A minibinder for a lipocalin-like protein from Cytophagales

The target was a lipocalin-like domain-containing protein from Cytophagales, possibly a single domain of it.

Target sequence: MKRHFVALLALTLLSVACKKGEATVIDPTVETPGNVPSNPSTPSTGKTPAELVGKWSYGLFSPTNFWDYTGTYAGNAYEQALVFDIHEDGTYEEYVINSTTAYNCRTEAYTYFKGRIIVDASKHSFVITPSSGKYRGFYSCAPKSNIDRAAKSNELIQEQMNYQVENGKVAIKLSDAENPQGVRLKAITW

Starting sequence of the 92-residue minibinder: MSDEEFFELTDLLVNGMPVGVPFPKKQRKKFLEKVKKSPELKKEVLEILSPEEIKKILEMAKKNPKFMRRQLIMNPKIRKAIKVVLKEKKKN

Predicted complex (target, then binder):
């Protein structure tokens, strides 16, 4: 092959991740009276703990159906899904489906966010920072008003959640300050 | 809880359907008229959510436009309250 320099161009694009090396352990969340923490969990290395890596779902979900859905009703008026696809490299994707029928109108919301996830395994918590998202909305009574838009900058808000991993990684339980009981997300594949 | 806070909660639930997909304008008008005519709805909602919980929800929703998105799934009280506000017919 006469074009070995093409592979070098791909390597230069990967250098965008050089901010990964900037992740420092400056956070003084630990009171350190003469005991220097060797590896504080709060300032992330950009890696996700293996126990949390996976595809986690509340409700029925398929990414093919999520992206290909055009508003053709399939008979479920109360379908809900919350899905986290958590990656080893410190990124995540989140899918949410909500459906409600009232006054002869089914209103369906398909929302998606992606971004960075920073895990504090010692506290069993993580912070998600979305970099982009998408809103798709479907109205049975007014399909001309269907929505397909990017998330606005004021919708890319950082959020904190708590997690518990069930034995054998069969599920995780996600909670937050407003809902300490949380919700159980099963491990899935697609 | 004042009537104003109750109308603000129901407007949040109807107007900004929690994921940035509002109900159509005609249906929202019907919801708001139902809420004004039905003082029993306020009583039903207060049996599910305390005034303090409602104030917190309103505060959080102002700070985070996508806040309610997960709360419909993660918060059983919010799920139950929205069903009460949105139902057209409690019985056949």
């Amino acid at each position: 092959m006469k074009r070995h320099f093409v592979a070098l161009l791909a390597l230069t694009l990967l250098s965008v991740a050089c901010k990964k090396g900037e992740a420092t352990v400056i956070d003084p969340t630990v009171e350190t009276p003469g005991n220097v923490p060797s590896n504080p969990s709060t300032p992330s290395t950009g890696k996700t703990p293996a126990e949390l890596v996976g595809k986690w779902s509340y409700g029925l979900f398929s990414p093919t159906n999520f992206w290909d859905y055009t508003g053709t009703y399939a008979g479920n008026a109360y379908e809900q899904a919350l899905v986290f696809d958590i990656h080893e490299d410190g990124t995540y994707e989140e899918y949410v489906i909500n459906s409600t029928t009232a006054y002869n109108c089914r209103t369906e919301a398909y929302t998606y966010f992606k971004g960075r996830i920073i895990v504090d395994a010692s506290k069993h918590s993580f912070v998600i920072t979305p970099s982009s998202g998408k809103y798709r909305g479907f109205y049975s009574c007014a399909p001309k008003s269907n929505i397909d838009r990017a998330a606005k900058s004021n919708e890319l808000i950082q959020e904190q959640m708590n997690y518990q991993v069930e034995n054998g990684k069969v599920a995780i339980k996600l909670s937050d300050a407003e809902n300490p009981q949380g919700v159980r997300l099963k491990a899935i594949t697609w | 809880m004042s009537d104003e806070e109750f109308f603000e909660l129901t407007d949040l639930l109807v107007n900004g359907m929690p994921v940035g997909v509002p109900f159509p304008k005609k249906q929202r008008k019907k919801f708001l008229e139902k809420v004004k005519k039905s003082p029993e709805l306020k009583k039903e909602v207060l049996e599910i959510l305390s005034p303090e919980e409602i104030k917190k929800i309103l505060e959080m929703a102002k700070k985070n436009p996508k806040f309610m998105r997960r709360q419909l799934i993660m918060n059983p009280k919010i799920r139950k309250a929205i069903k009460v506000v949105l139902k057209e017919k409690k019985k056949n």

Nothing was measured in a laboratory: every structure was computed, and every effect was judged from the predicted interface.

Trial 1. Two binder changes were made together, P65N and I73M, both in helix 5. P65 had rested against the target's N154, while I73 lay on the target's strands at Y58, A81 and L82. Predicted binding was far weaker, so the starting sequence remained the working design. N65 found no lasting partner, and M73 kept the target's L82 but traded Y58 and A81 for Q80, V96 and N98. Nearby, the binder's N64 let go of the target's I157 and E159, and the binder's K66 lost its hydrogen bond to the I157 backbone. Proline may have steadied the start of the helix, and branched isoleucine may have fitted the strands better than methionine, but neither change was tested alone.

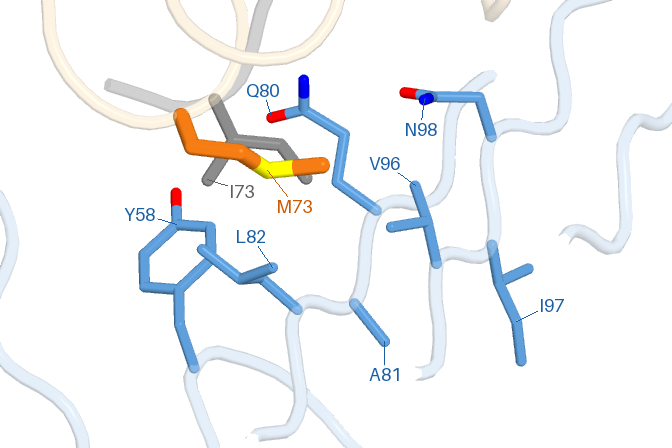
The binder's I73M near target residues Y58, Q80, A81, L82, V96 and N98, with the old side chain in gray, the new one in orange and the target's residues in blue. Throughout, dashed lines are the polar contacts of just the one model drawn; the discussion ignores those that don't recur across predictions.

Trial 2. N64E altered the binder loop just before helix 5, where the asparagine had touched the target's I157 and formed a hydrogen bond with its E159. The calculation disfavored this change, and it was dropped. E64 held no steady contact, and new contacts farther along the binder, with the target's Y58 and Y78, did not compensate. The likely trouble was charge, since a neutral amide can donate a hydrogen bond to E159, whereas another glutamate would repel it.

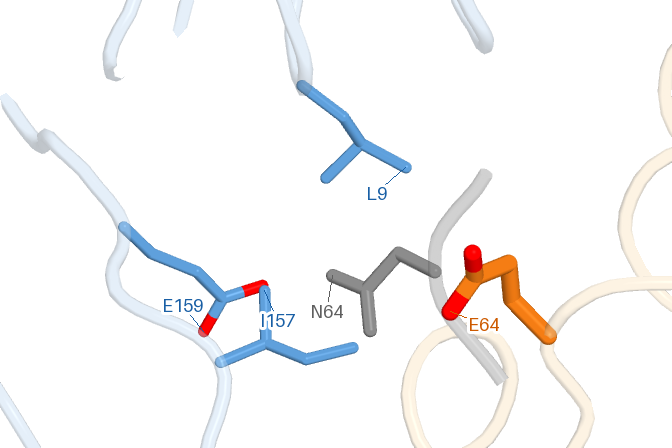
The binder's N64E beside the target's I157 and E159.

Trial 3. K89V replaced a lysine in the binder's helix 6 that had made no consistent contact with the target. The variant came out ahead in the prediction and became the working design. V89 settled against the target's A102 and Y103. Elsewhere, the binder's V14 and K66 gained backbone hydrogen bonds to the target's T100 and Y135, respectively, while the binder's R69 lost its salt bridge to the target's E94. A methyl group and an aromatic ring offer a largely nonpolar surface, which probably suited an uncharged side chain better than lysine.

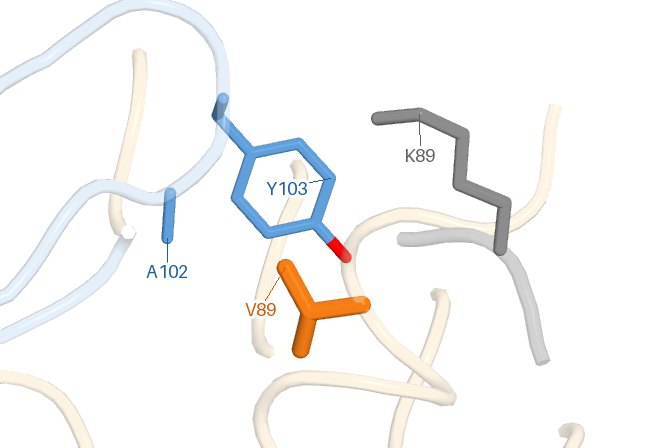
The binder's K89V beside the target's A102 and Y103, with the old binder laid onto the new pose.

Trial 4. R70Y put an aromatic ring into the binder's helix 5. The arginine had lain against the target's L82 and M161 and formed salt bridges with its E94 and E159. The modelled interaction got much weaker, and arginine was kept. Y70 still reached L82, M161 and E159 and made a hydrogen bond to E94, but the salt bridges were gone and the binder shifted on the target. This suggested that the acidic site called for a positive charge, which a hydroxyl could not replace.

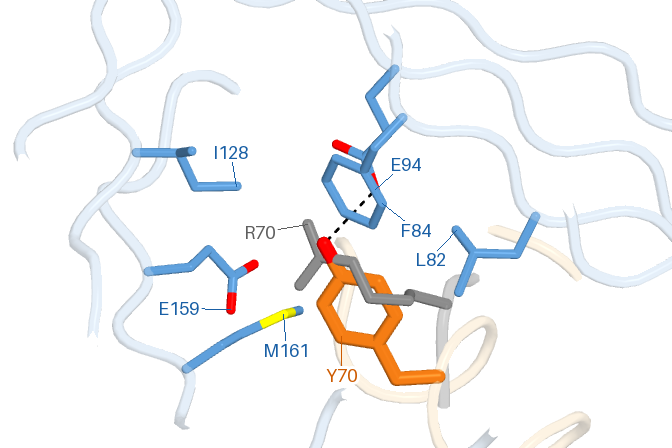
The binder's R70Y among the target's L82, E94, E159 and M161.

Trial 5. L86K changed a leucine in the binder's helix 6 that had leaned on the target's T100. Predicted binding was about the same, and the working design stayed as it was. K86 only grazed the target's S99 and T100. The binder's V14 lost its hydrogen bond to T100, while its N15 gained contact with the target's T107. The leucine apparently contributed little that small adjustments could not make up.

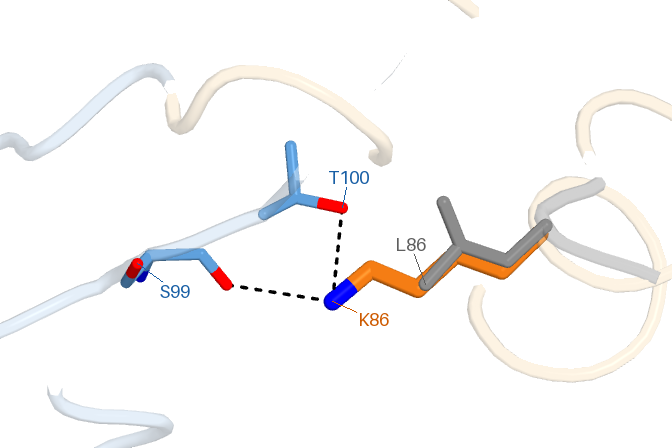
The binder's L86K near the target's S99 and T100, with the old binder superimposed on the new pose.

Trial 6. R70K returned to the binder arginine that paired with the target's E94 and E159 and touched its L82 and M161. The prediction hardly moved, so the change was not carried forward. K70 preserved the salt bridges and the contact with L82, and met the target's V96 in place of M161. Set beside the tyrosine result, this pointed to positive charge as the main requirement, with the exact shape of the side chain mattering less.

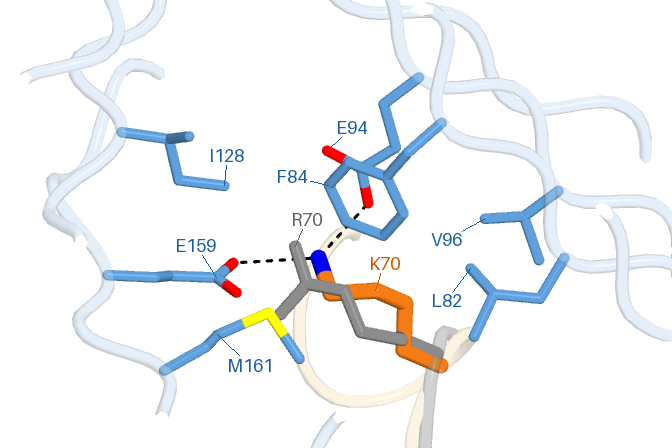
The binder's R70K among the target's L82, E94, V96, E159 and M161.

Trial 7. M74F exchanged one nonpolar residue for another at the end of the binder's helix 5, where methionine had nestled among the target's L82, M161, S175 and V183. The change was predicted to weaken binding and was set aside. F74 kept L82 and V183, lost M161 and S175, and reached the target's L174, N179 and G182 as the binder moved. A rigid ring probably could not follow the contour that the flexible methionine had filled.

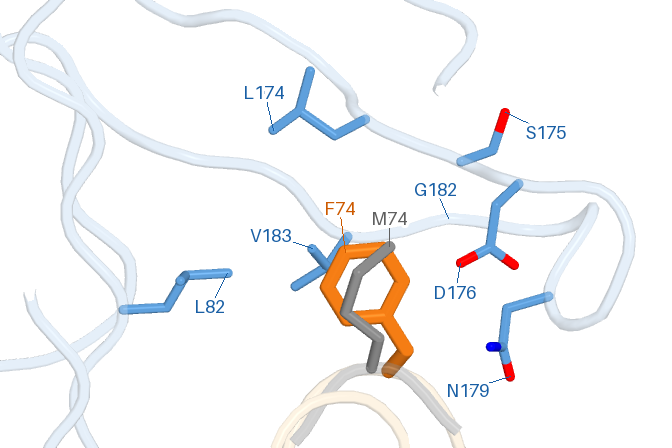
The binder's M74F with the target's L82, L174, S175, N179, G182 and V183.

Trial 8. V21K and L86E were made together. The binder's V21, in a loop, had touched the target's I147, and its L86 had touched the target's T100. The calculation showed no real preference, and neither change was retained. K21 stayed on I147 and also reached the target's S145, while E86 merely brushed the target's T100 and T101. Both positions seemed able to hold a charge, perhaps because it could face solvent, although opposing effects of the two changes could not be excluded.

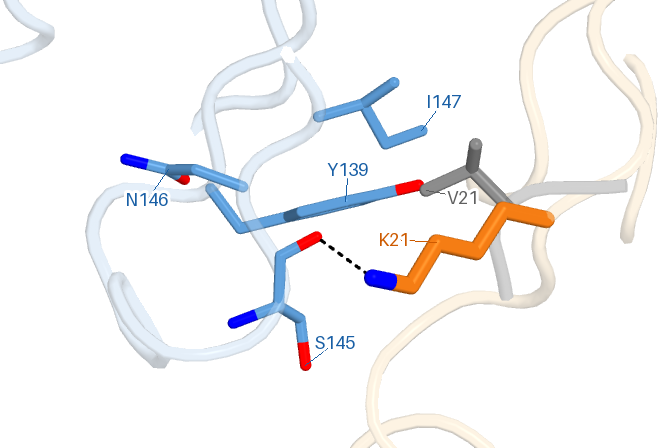
The binder's V21K near the target's Y139, S145, N146 and I147.

Trial 9. F23W enlarged a ring in the same binder loop, where phenylalanine had sat against the target's C105 and Y139. The modelled interaction was essentially unchanged, and F23 stayed. W23 lay against the target's A102 and Y103 instead, and the binder's V21 gained a backbone hydrogen bond to Y139. This stretch of the target appeared to offer alternative resting places of similar value for an aromatic group.

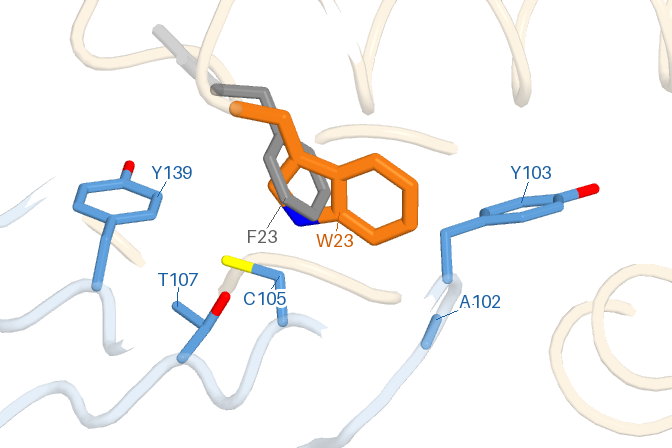
The binder's F23W with the target's A102, Y103, C105 and Y139.

Trial 10. R79M replaced an arginine in the binder's helix 6 that had made only glancing contact with the target's Y58 and Q80. This variant came out behind in the prediction, and the working design kept R79. M79 retained a faint contact with Q80. Farther away, the binder's V14 and K66 lost their backbone hydrogen bonds to the target's T100 and Y135, and the binder's F67 left the target's E159. The local contacts did not explain the result, though an indirect effect on how the binder sat was possible.

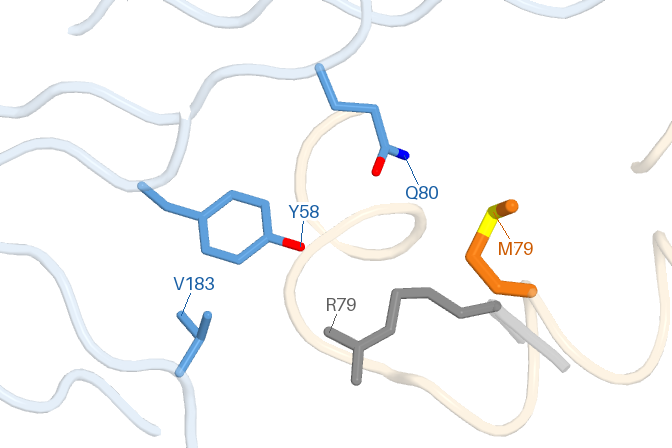
The binder's R79M near the target's Y58, Q80 and V183.

Trial 11. K34Y changed a lysine in the binder's helix 2 that had lain alongside the target's Y103. Predicted binding held about level, and the change was left out. Y34 made no stable contact with the target, while the binder's N15 and R69 picked up contacts with the target's T107 and Y110, respectively. The lysine's contact was probably dispensable, and placing a tyrosine near Y103 was not enough to make the rings stack.

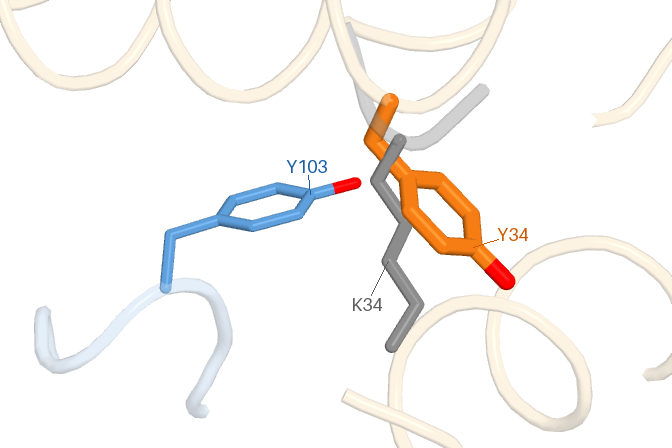
The binder's K34Y and the target's Y103.

Trial 12. M17T shortened a binder loop residue that had stretched across the target's T107, A109 and G137. The variant finished roughly even with the working design in the prediction, so methionine remained. T17 only skimmed the target's T107 and Y139, but the binder's V21 gained a backbone hydrogen bond to Y139 and its Q27 met the target's Y103. These neighbors may have made up for what the shorter side chain gave away.

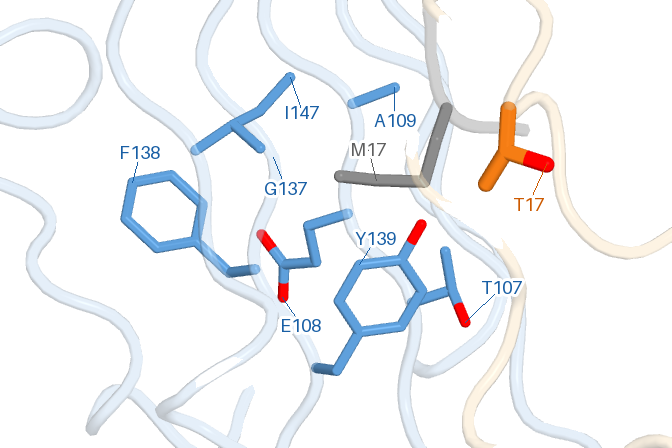
The binder's M17T with the target's T107, A109, G137 and Y139.

Trial 13. F67K and R69A came together in the binder's helix 5. F67 had touched the target's E159, while R69 had lain against the target's A109 and made hydrogen bonds with its N98, A109 and T111. The pair was predicted to strengthen binding, and both changes entered the working design. K67 kept contact with E159 and added a salt bridge to the target's E178. A69 fitted against the target's V96 and T111 and retained the backbone hydrogen bond to N98. Lysine plausibly suited the acidic surroundings, and alanine may have let the helix sit comfortably on the strands, but the credit could not be divided. The binder's N64 lost its hydrogen bond to E159, suggesting that N64E had suffered from more than the loss of that bond.

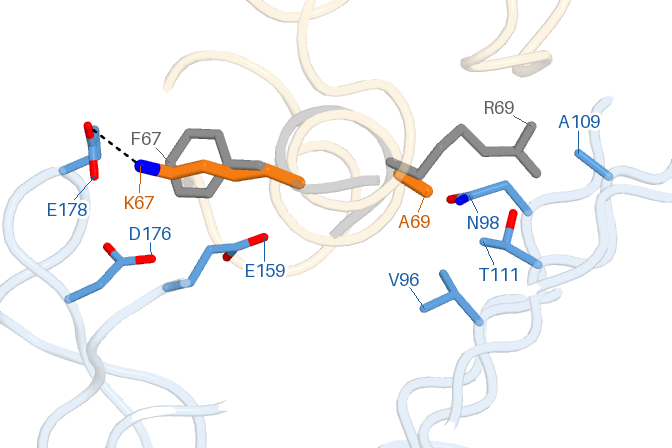
The binder's F67K and R69A with the target's V96, N98, A109, T111, E159 and E178.

Trial 14. F23Y added a hydroxyl to the binder's loop phenylalanine, which by then rested on the target's T107. The calculation neither favored nor disfavored it, and it was not adopted. Y23 made a hydrogen bond to the backbone of the target's A102 in place of the T107 contact. As with tryptophan, one interaction seemed to have been exchanged for another of about equal worth.

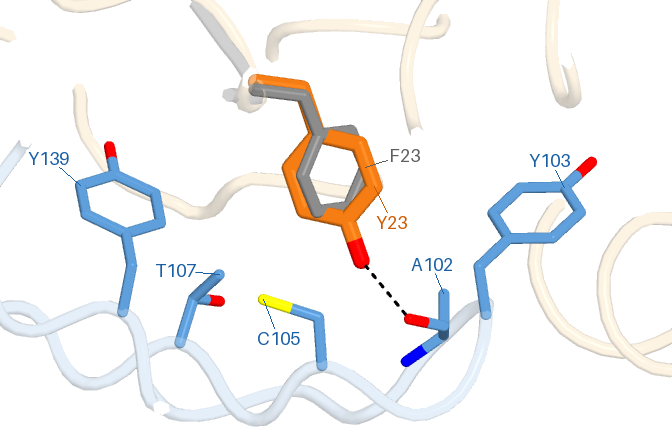
The binder's F23Y near the target's A102, Y103, C105 and T107.

Trial 15. F31M and V89Y changed residues in the binder's helices 2 and 6, both of which had touched the target's Y103. Predicted binding showed no clear difference, and the working design kept F31 and V89. M31 and Y89 each stayed against Y103, and Y89 also reached the target's A102. The patch appeared to accept uncharged side chains of varied shape, though one change could have masked the other.

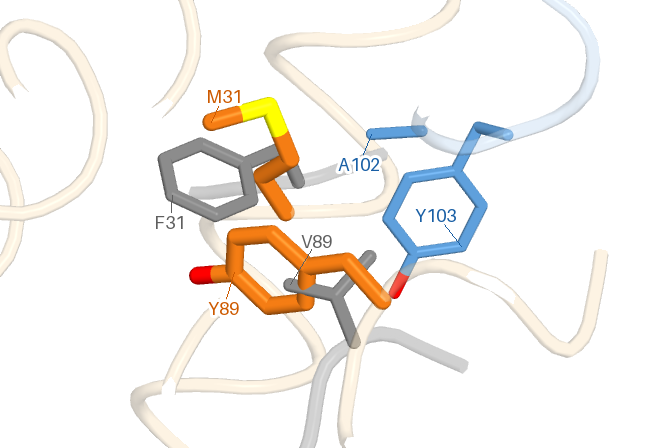
The binder's F31M and V89Y around the target's A102 and Y103.

Trial 16. F31L changed only the phenylalanine in the binder's helix 2 that bordered the target's Y103. The modelled interaction got stronger, and the change joined the working design. L31 still touched Y103. The binder's N15 gained a backbone hydrogen bond to the target's T100, its P18 met the target's A109, and its F23 moved from the target's T107 to C105, while its V21 and K34 left the target's Y139 and Y103. Since position 31 kept the same partner, the benefit may have been indirect, with the smaller leucine letting the nearby loop settle differently.

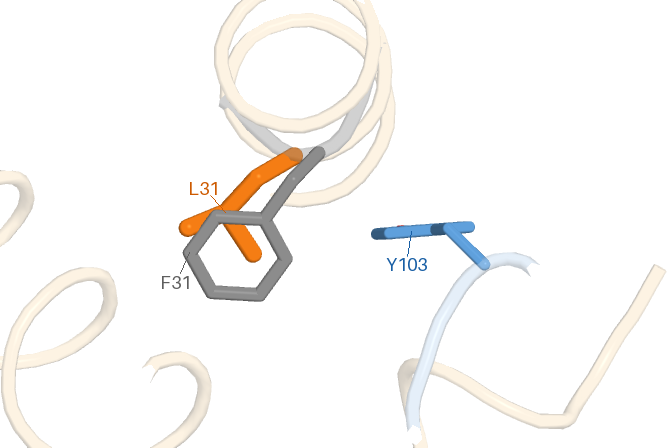
The binder's F31L beside the target's Y103.

The best design overall was the one from trial 16, which carried F31L, F67K, R69A and K89V. Its predicted binding was far stronger than that of the starting design, and its interface was modelled with confidence.

Final sequence: MSDEEFFELTDLLVNGMPVGVPFPKKQRKKLLEKVKKSPELKKEVLEILSPEEIKKILEMAKKNPKKMARQLIMNPKIRKAIKVVLKEVKKN

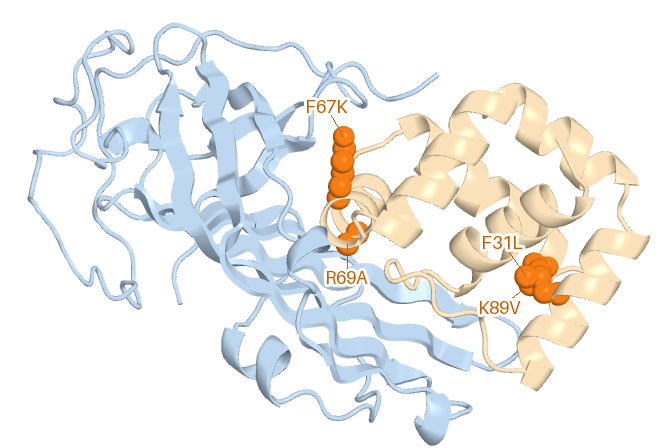
The whole final complex, with the target in pale blue, the binder in pale orange and the side chains that differ from the start as orange spheres.

Taken together, the predictions favored a binder whose helix 5 brought positive charge to the target's acidic residues and well-fitted nonpolar groups to its strands. Binder position 70 took arginine or lysine to pair with the target's E94 and E159, and the binder's K66 and K67 paired with the target's E159 and E178. Lysine at 67 was favored in combination with a small alanine at 69. The binder's I73 and flexible M74 covered the surface around the target's L82, although the case for I73, like that for the binder's P65, rested on a joint change.

Around the target's Y103, the calculation favored medium or small nonpolar side chains, with leucine at binder position 31 and valine at 89. Binder positions 17, 21, 23, 34 and 86 tolerated the changes tried without gaining from them, though only aromatic residues were tested at 23. The binder changes to avoid, according to the predictions, were an acid at 64, a neutral ring in place of the charge at 70, a rigid ring at 74, P65N combined with I73M, and methionine in place of R79, however faint that arginine's contacts looked.